Student: The target is an acylphosphatase from Bacillota: MFRLFKKKEKIKRELPPGTIRKEFHFEGNVQNIGFRFEVQSHAMPLGITGYAKNNDDGSVTAELQGSEKNINKVIKSLQNINRIQIDSMTEKEIPLDYYENDFYILY

The starting binder is a nanobody, numbered sequentially along its chain: EVQLVESGGGLVQPGRSLTLSCAASGFTFPIYFMGWYRQAPGKQRELVAAIVGERPSYADSVKGRFTISRDNAKNSIYLQMNSLRPEDTALYYCAAAALPDDKLYWGQGTQVTVSS

Predicted structure:
């Protein structure tokens, strides 16, 4: 009996009213200091989905999806971490992802 | 060589408790992230509890039931799982990251099955 490894099923989620998605670009001392894991650990308790990724130029891109209030809580928490220096942060609203169910670290 | 070794999984009845342990070795720099992930059959792996620096955090689905703790002298973390439910059934993985490379290292996993 052979079992093929199946890809994980993606189920379209019903998202709460008011759910938005924002893309953030962070510059500063934000790589190799645990920043992506700080983003994840603050996003997880608030039910925010998305990812954080180190870019080749030393910046970090993060996409956060959830209520605007909770996204702002994550950002404020990151700005209060003394070992992390965010010199520049830009943001833009982007289309929702209806299949994402967690916050991921991308490499 | 980096190693993470989980233990403490098993079969338990709903409403009971388990403690998972994870011992880390082979890291040459301080471990700044340690966490527990779980993966149920047919589902994506999800982070359920983590310590970043000294701050614990929890997924909403386990908050109030699970407690993560760390013993720096033993380079170990623990997951106390109380009030277990059938939906907590999963393979539980320990994960860790250390400066400077931000690389996430994984254990082999320990099975937790919650069933009547």
């Amino acid at each position: 009996m052979f079992r093929l490894f199946k890809k994980k099923e993606k189920i379209k989620r019903e998202l709460p009213p008011g759910t938005i998605r924002k893309e953030f670009h962070f510059e500063g001392n934000v790589q190799n200091i645990g920043f992506r894991f700080e983003v994840q650990s603050h996003a997880m308790p608030l039910g925010i989905t998305g990812y954080a990724k180190n870019n080749d130029d030393g910046s970090v891109t993060a996409e956060l999806q959830g209520s605007e209030k909770n996204i702002n809580k994550v950002i404020k928490s990151l700005q209060n971490i003394n070992r992390i220096q965010i010199d520049s942060m830009t943001e833009k609203e982007i289309p929702l992802d209806y299949y994402e169910n967690d916050f991921y670290i991308l490499y | 060589e980096v190693q993470l070794v989980e233990s403490g999984g098993g079969l338990v009845q709903p409403g009971r408790s388990l403690t998972l342990s994870c011992a880390a070795s082979g890291f040459t720099f301080p471990i700044y992230f340690m966490g527990w992930y779980r993966q149920a059959p047919g589902k994506q792996r999800e982070l359920v509890a983590a310590i970043v620096g000294e701050r614990p955090s929890y997924a909403d689905s386990v908050k109030g039931r699970f407690t993560i703790s760390r013993d720096n002298a033993k380079n170990s973390i623990y997951l106390q799982m109380n009030s277990l439910r059938p939906e907590d059934t999963a393979l539980y993985y320990c994960a860790a990251a250390a400066l400077p490379d931000d690389k996430l290292y994984w254990g082999q996993g320990t099975q937790v099955t919650v069933s009547s």

All structures and binding outcomes here are computed predictions, not assay measurements.

Does changing the binder's alanine 97 to glycine, leucine 99 to glutamate, proline 100 to glutamate and lysine 103 to arginine help or hurt?

Tutor: It hurts predicted binding, so the starting design stays. In its CDR3 loop, Ala97 rests against the target's Phe37 and Leu99 against the target's Ile33. Removing a methyl group and adding charge may spoil these hydrophobic contacts, but the mutant has no reliable pose to confirm that.

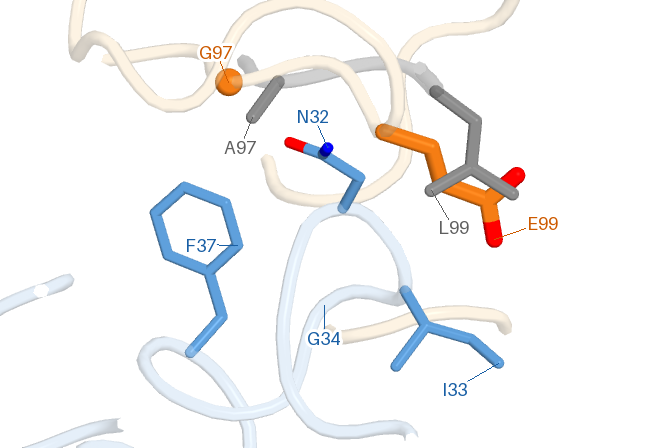
Leucine 99 to glutamate and alanine 97 to glycine near target Ile33 and Phe37, with old side chains gray, new ones orange and target residues blue. Here and below, any dashes link polar atoms that lie close in one sampled model; a bond that most other predictions lack is treated as absent in the text.

Student: Would a mutant with alanine 50 to glycine, arginine 55 to lysine, tyrosine 58 to phenylalanine and leucine 104 to lysine bind less well than the start?

Tutor: Yes, far less well, by prediction. In CDR2, Arg55 forms a salt bridge with target Glu38 and hydrogen bonds with target Ser41 and His42. Lysine keeps the charge but may not span that network. The mutant also puts a charge where the binder's Leu104 meets target Phe37.

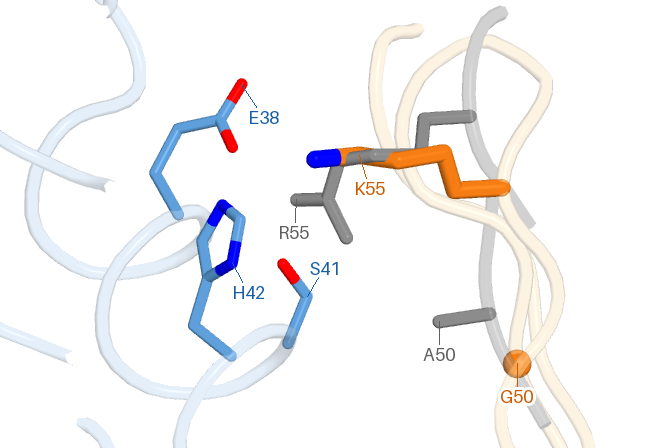
Arginine 55 to lysine and alanine 50 to glycine, with target Glu38, Ser41 and His42.

Student: Give a verdict on arginine 55 to leucine, aspartate 101 to glutamine, aspartate 102 to asparagine and leucine 104 to tyrosine: tighter, looser or the same?

Tutor: Much looser, as modelled. The binder's Asp102 pairs with target Arg36 and hydrogen-bonds to the backbone of target Gly34. Neutral residues at 55 and 102 cannot make the original salt bridges, which probably contributes.

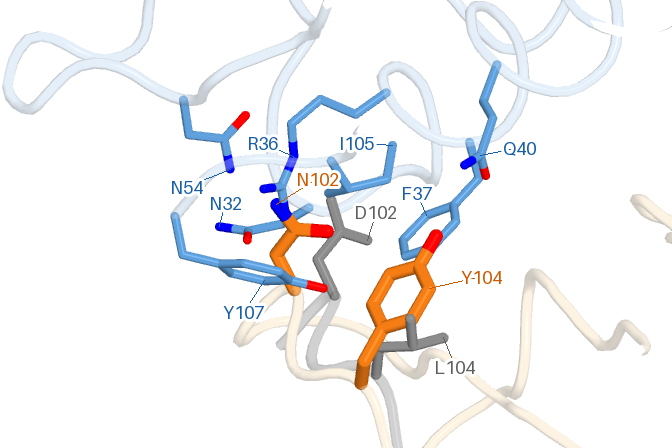
Aspartate 102 to asparagine and leucine 104 to tyrosine, laid onto the earlier pose beside target Arg36, Phe37 and Tyr107.

Student: Do serine 57 to alanine, alanine 97 to glycine, leucine 99 to aspartate and proline 100 to phenylalanine help or hurt?

Tutor: They are predicted to hurt. Ser57 in CDR2 hydrogen-bonds to the backbone of target Ser41, and alanine lacks the hydroxyl for that. Aspartate also seems a poor partner for the target's hydrophobic Ile33, though the effects cannot be separated.

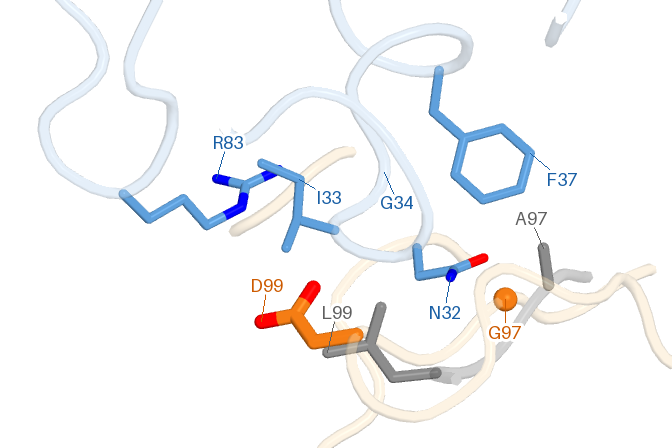
Leucine 99 to aspartate and alanine 97 to glycine, near target Ile33 and Phe37.

Student: Would arginine 55 to lysine with aspartate 102 to leucine weaken binding?

Tutor: Yes, the computed loss is large. Leucine cannot answer the charge of target Arg36, and lysine lacks the broad guanidinium group that arginine offers target Glu38, Ser41 and His42. Either edit could be responsible.

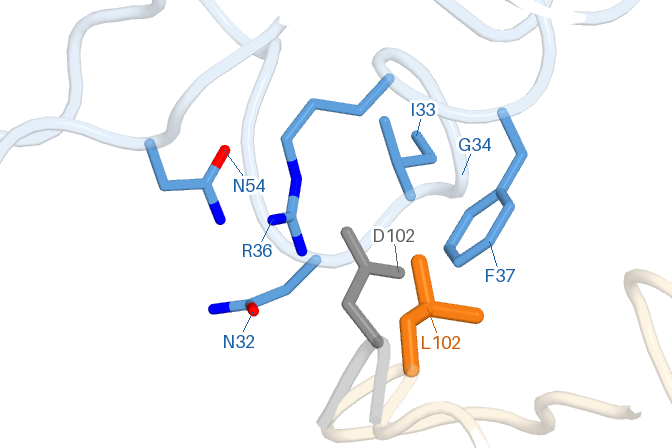
Aspartate 102 to leucine, superimposed on the earlier pose near target Asn32, Gly34 and Arg36.

Student: Tighter, looser or the same for phenylalanine 33 to isoleucine with arginine 55 to glutamine?

Tutor: Far looser, in the prediction. Phe33 in CDR1 lies against target Phe37. Isoleucine stays hydrophobic but has no flat ring to offer, while glutamine gives up the charge facing target Glu38.

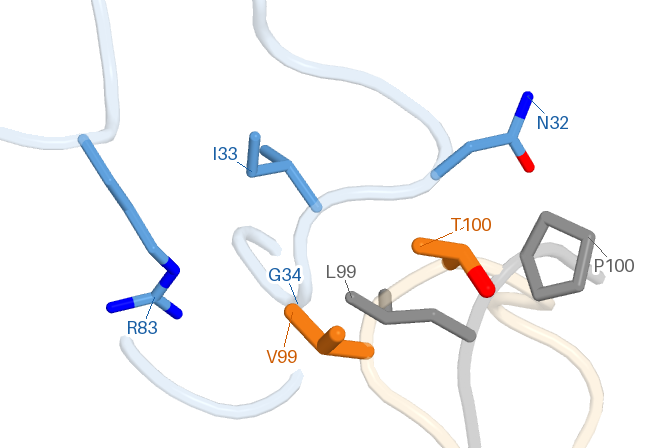
Leucine 99 to valine and proline 100 to threonine, near target Asn32 and Ile33.

Student: And does leucine 99 to valine with proline 100 to threonine, the mutant that comes just before that pair in order, help or hurt?

Tutor: It hurts modelled binding. Valine is shorter than leucine and may not reach target Ile33 as well. The binder's Pro100 only grazes target Asn32, so its contacts say little about threonine's part.

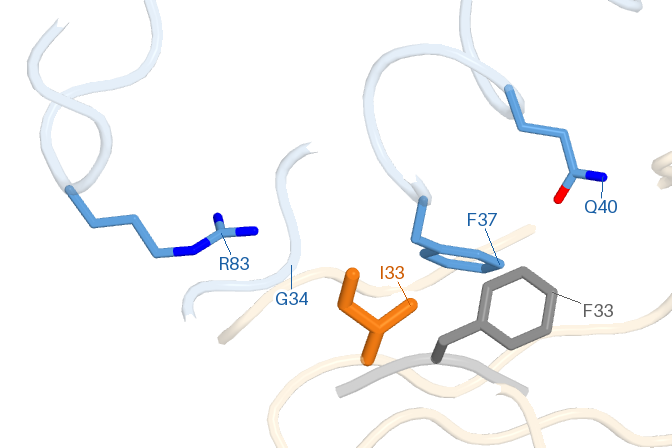
Phenylalanine 33 to isoleucine, near target Phe37 and Gln40.

Student: Would proline 100 to histidine with aspartate 102 to glycine bind less well than the best design so far?

Tutor: Yes, less well is the prediction. Glycine removes the carboxylate facing target Arg36 and may make CDR3 floppier. With no dependable placement for this mutant, histidine's role is unclear.

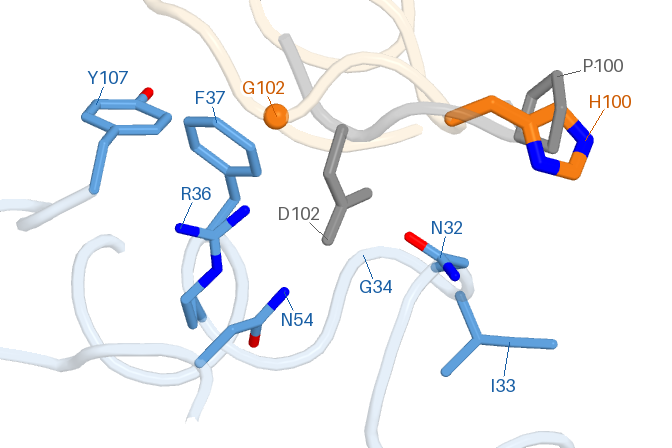
Aspartate 102 to glycine and proline 100 to histidine, with target Asn32, Arg36 and Tyr107.

Student: What is the verdict on phenylalanine 33 to alanine with alanine 59 to methionine?

Tutor: Looser, as computed. Alanine at 33 takes away the ring that meets target Phe37. In CDR2, Ala59 already sits against target Met44, so a long methionine might crowd that spot.

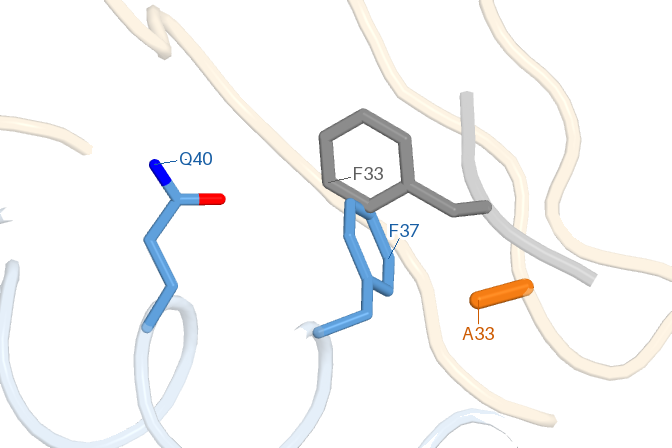
Phenylalanine 33 to alanine, beside target Phe37 and Gln40.

Student: Does arginine 55 to serine with alanine 97 to phenylalanine help or hurt?

Tutor: It hurts predicted binding badly. Serine is short and uncharged, so it cannot replace the salt bridge to target Glu38. A ring at 97 might seem a good match for target Phe37, but alanine already reaches it, and there may be no spare room.

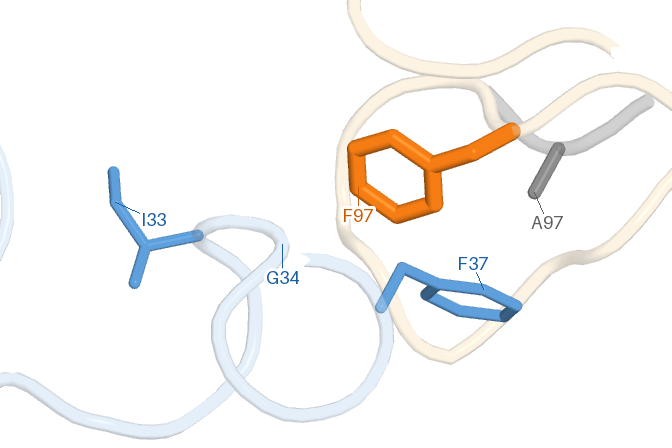
Alanine 97 to phenylalanine, near target Ile33, Gly34 and Phe37.

Student: Would threonine 28 to aspartate, isoleucine 31 to leucine, serine 57 to glycine and proline 100 to glutamate give a weaker binder?

Tutor: Yes, it is expected to be weaker. Thr28 and Ile31 in CDR1 have no lasting contact with the target. The clearest suspect is the loss of the Ser57 hydroxyl beside target Ser41, although indirect effects on the loops remain possible.

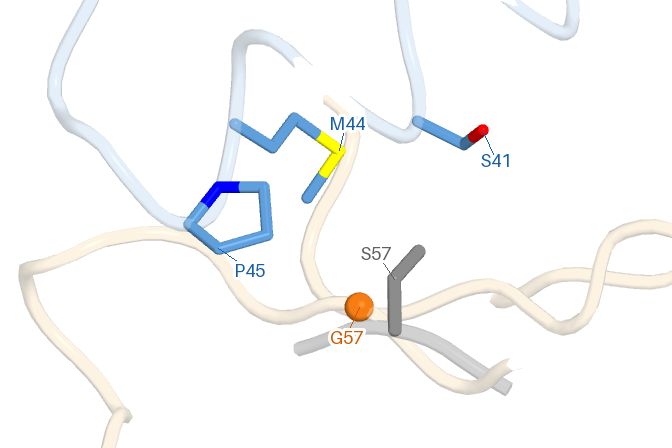
Serine 57 to glycine, with target Ser41, Met44 and Pro45.

Student: Valine 52 to leucine with arginine 55 to serine: tighter, looser or the same?

Tutor: Much looser, in the model. Both CDR2 residues meet target Glu38, Val52 by lying against it and Arg55 by pairing with its charge. Every mutant so far without Arg55 fares very poorly, so leucine need not be to blame.

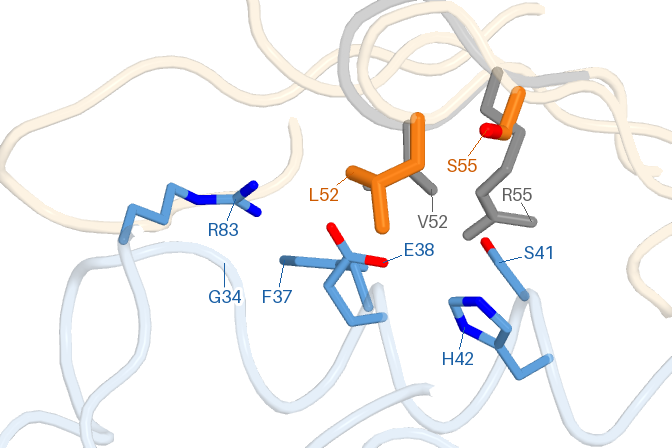
Valine 52 to leucine and arginine 55 to serine, near target Glu38, Ser41 and His42.

Student: Does serine 57 to histidine with lysine 103 to methionine help or hurt?

Tutor: It hurts computed binding greatly. The binder's small Ser57 fits close against the target helix at Ser41, where a histidine ring may be too bulky. Lys103 in CDR3 only brushes target Tyr107, making it the less obvious cause.

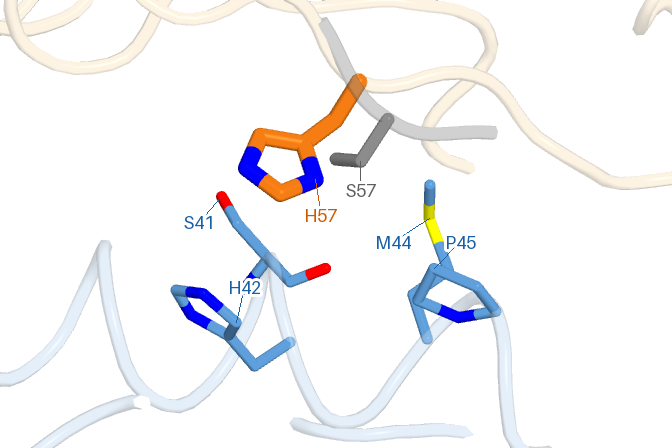
Serine 57 to histidine, beside target Ser41, His42, Met44 and Pro45.

Student: Would tyrosine 32 to phenylalanine with aspartate 101 to glutamate bind less well than the best design so far?

Tutor: No, it is predicted to bind far better, and both edits carry forward. In CDR1, Tyr32 lies against target Gly34 and Phe37, whereas Phe32 meets target Gly34 and Arg83. Dropping the hydroxyl may let the ring settle without burying a polar group. The binder's Asp101 skims target Asn32, and Glu101 has no stable contact. These shifts do not fully explain so large a gain, and neither edit is tested alone.

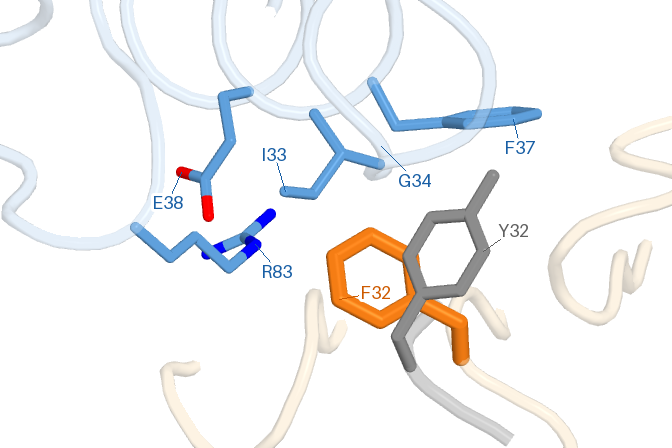
Tyrosine 32 to phenylalanine, with target Gly34, Phe37 and Arg83.

Student: From that design, what is the verdict on phenylalanine 32 to histidine with arginine 55 to asparagine?

Tutor: Far looser, by prediction. Histidine brings a more polar ring to target Gly34 and Arg83, while asparagine lacks the reach and charge that arginine presents to target Glu38. Losing the arginine could be enough by itself.

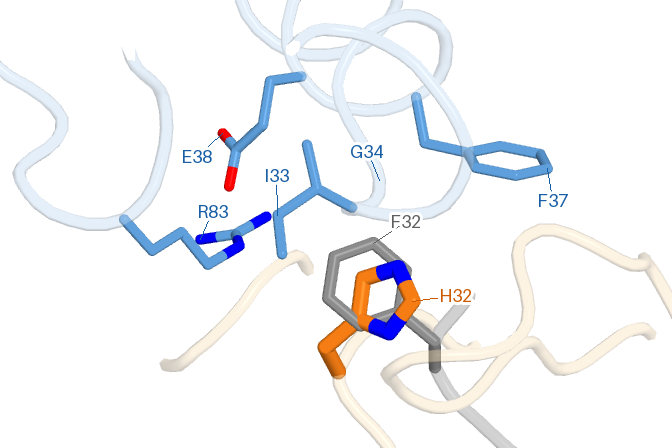
Phenylalanine 32 to histidine, near target Gly34, Phe37 and Arg83.

Student: Does tyrosine 58 to valine with lysine 103 to valine help or hurt?

Tutor: It hurts modelled binding severely. The binder's Tyr58 has only glancing contact with target Met44 and Pro45, as does its Lys103 with target Tyr107. The contacts do not explain this result.

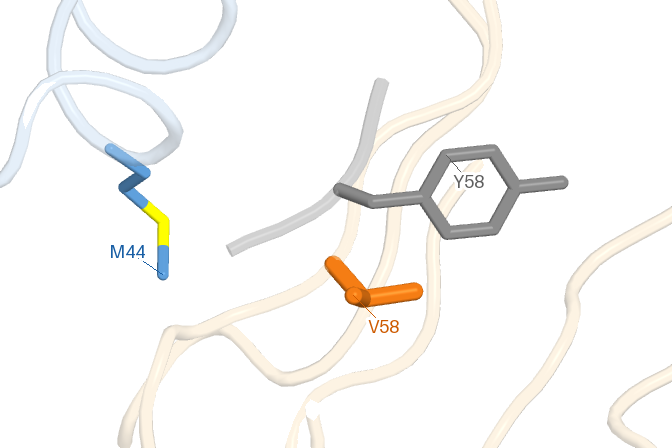
Tyrosine 58 to valine, beside target Met44.

Student: Would methionine 34 to serine, leucine 99 to methionine, proline 100 to glutamate and lysine 103 to glutamine weaken binding?

Tutor: No, predicted binding improves, and this mutant becomes the best design so far. Met99 keeps the hydrophobic contact with target Ile33. Like their predecessors, Glu100 and Gln103 only graze target Asn32 and Tyr107 respectively, and Ser34 in CDR1 has no steady partner. The binder's Phe32 also gains contact with target Phe37, which suggests the loops settle differently, but no single edit can take the credit.

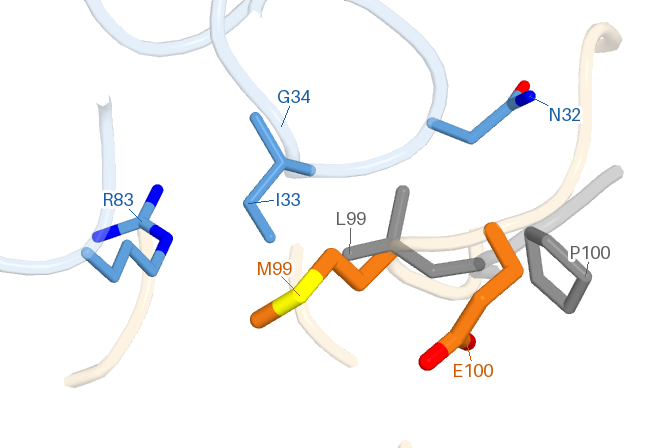
Leucine 99 to methionine and proline 100 to glutamate, near target Asn32 and Ile33.

Student: Tighter, looser or the same for phenylalanine 33 to lysine, serine 57 to tyrosine, alanine 59 to valine and aspartate 102 to serine?

Tutor: Much looser, as computed, so these edits are dropped. They put a charge beside target Phe37, add bulk near target Ser41, Met44 and Pro45, and remove the partner of target Arg36. Any of these could contribute.

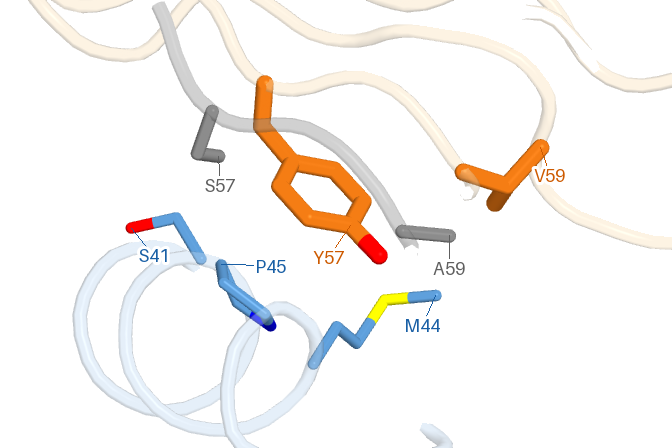
Serine 57 to tyrosine and alanine 59 to valine, with target Ser41, Met44 and Pro45.

Student: Which design is best overall?

Tutor: The one combining tyrosine 32 to phenylalanine, methionine 34 to serine, leucine 99 to methionine, proline 100 to glutamate, aspartate 101 to glutamate and lysine 103 to glutamine. Its interface is confidently modelled, and it is predicted to bind far better than the start: EVQLVESGGGLVQPGRSLTLSCAASGFTFPIFFSGWYRQAPGKQRELVAAIVGERPSYADSVKGRFTISRDNAKNSIYLQMNSLRPEDTALYYCAAAAMEEDQLYWGQGTQVTVSS

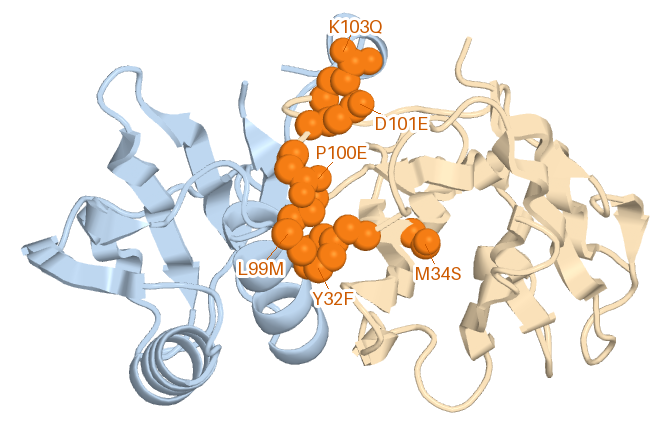
The final complex, with the target pale blue, the binder pale orange and side chains that differ from the start as orange spheres.

Student: What does this target want from a binder?

Tutor: The predictions favor a hydrophobic cluster around target Phe37, supplied by the binder's Phe32, Phe33, Val52, Ala97 and Leu104, with leucine or methionine at 99 for target Ile33. They favor matched charges beside it: binder Arg55 for target Glu38, and binder Asp102 for target Arg36. Small residues suit the target helix from Ser41 to Pro45, with serine at 57 for its hydrogen bond and alanine at 59.

The framework takes part too, though no mutant tests these contacts. Its Tyr37 and Gln44 hydrogen-bond to target Gln40 and Tyr104 respectively, and its Leu47 lies against target Gln40 and Met44.

Because edits always come in groups, and the losing mutants cannot be placed reliably, each positional rule is an inference. The predictions argue most strongly against replacing Arg55, even with lysine. They also disfavor losing the binder's ring at 33 or acid at 102, changing the size of 57, 59 or 97, and putting an acidic or shorter side chain at 99.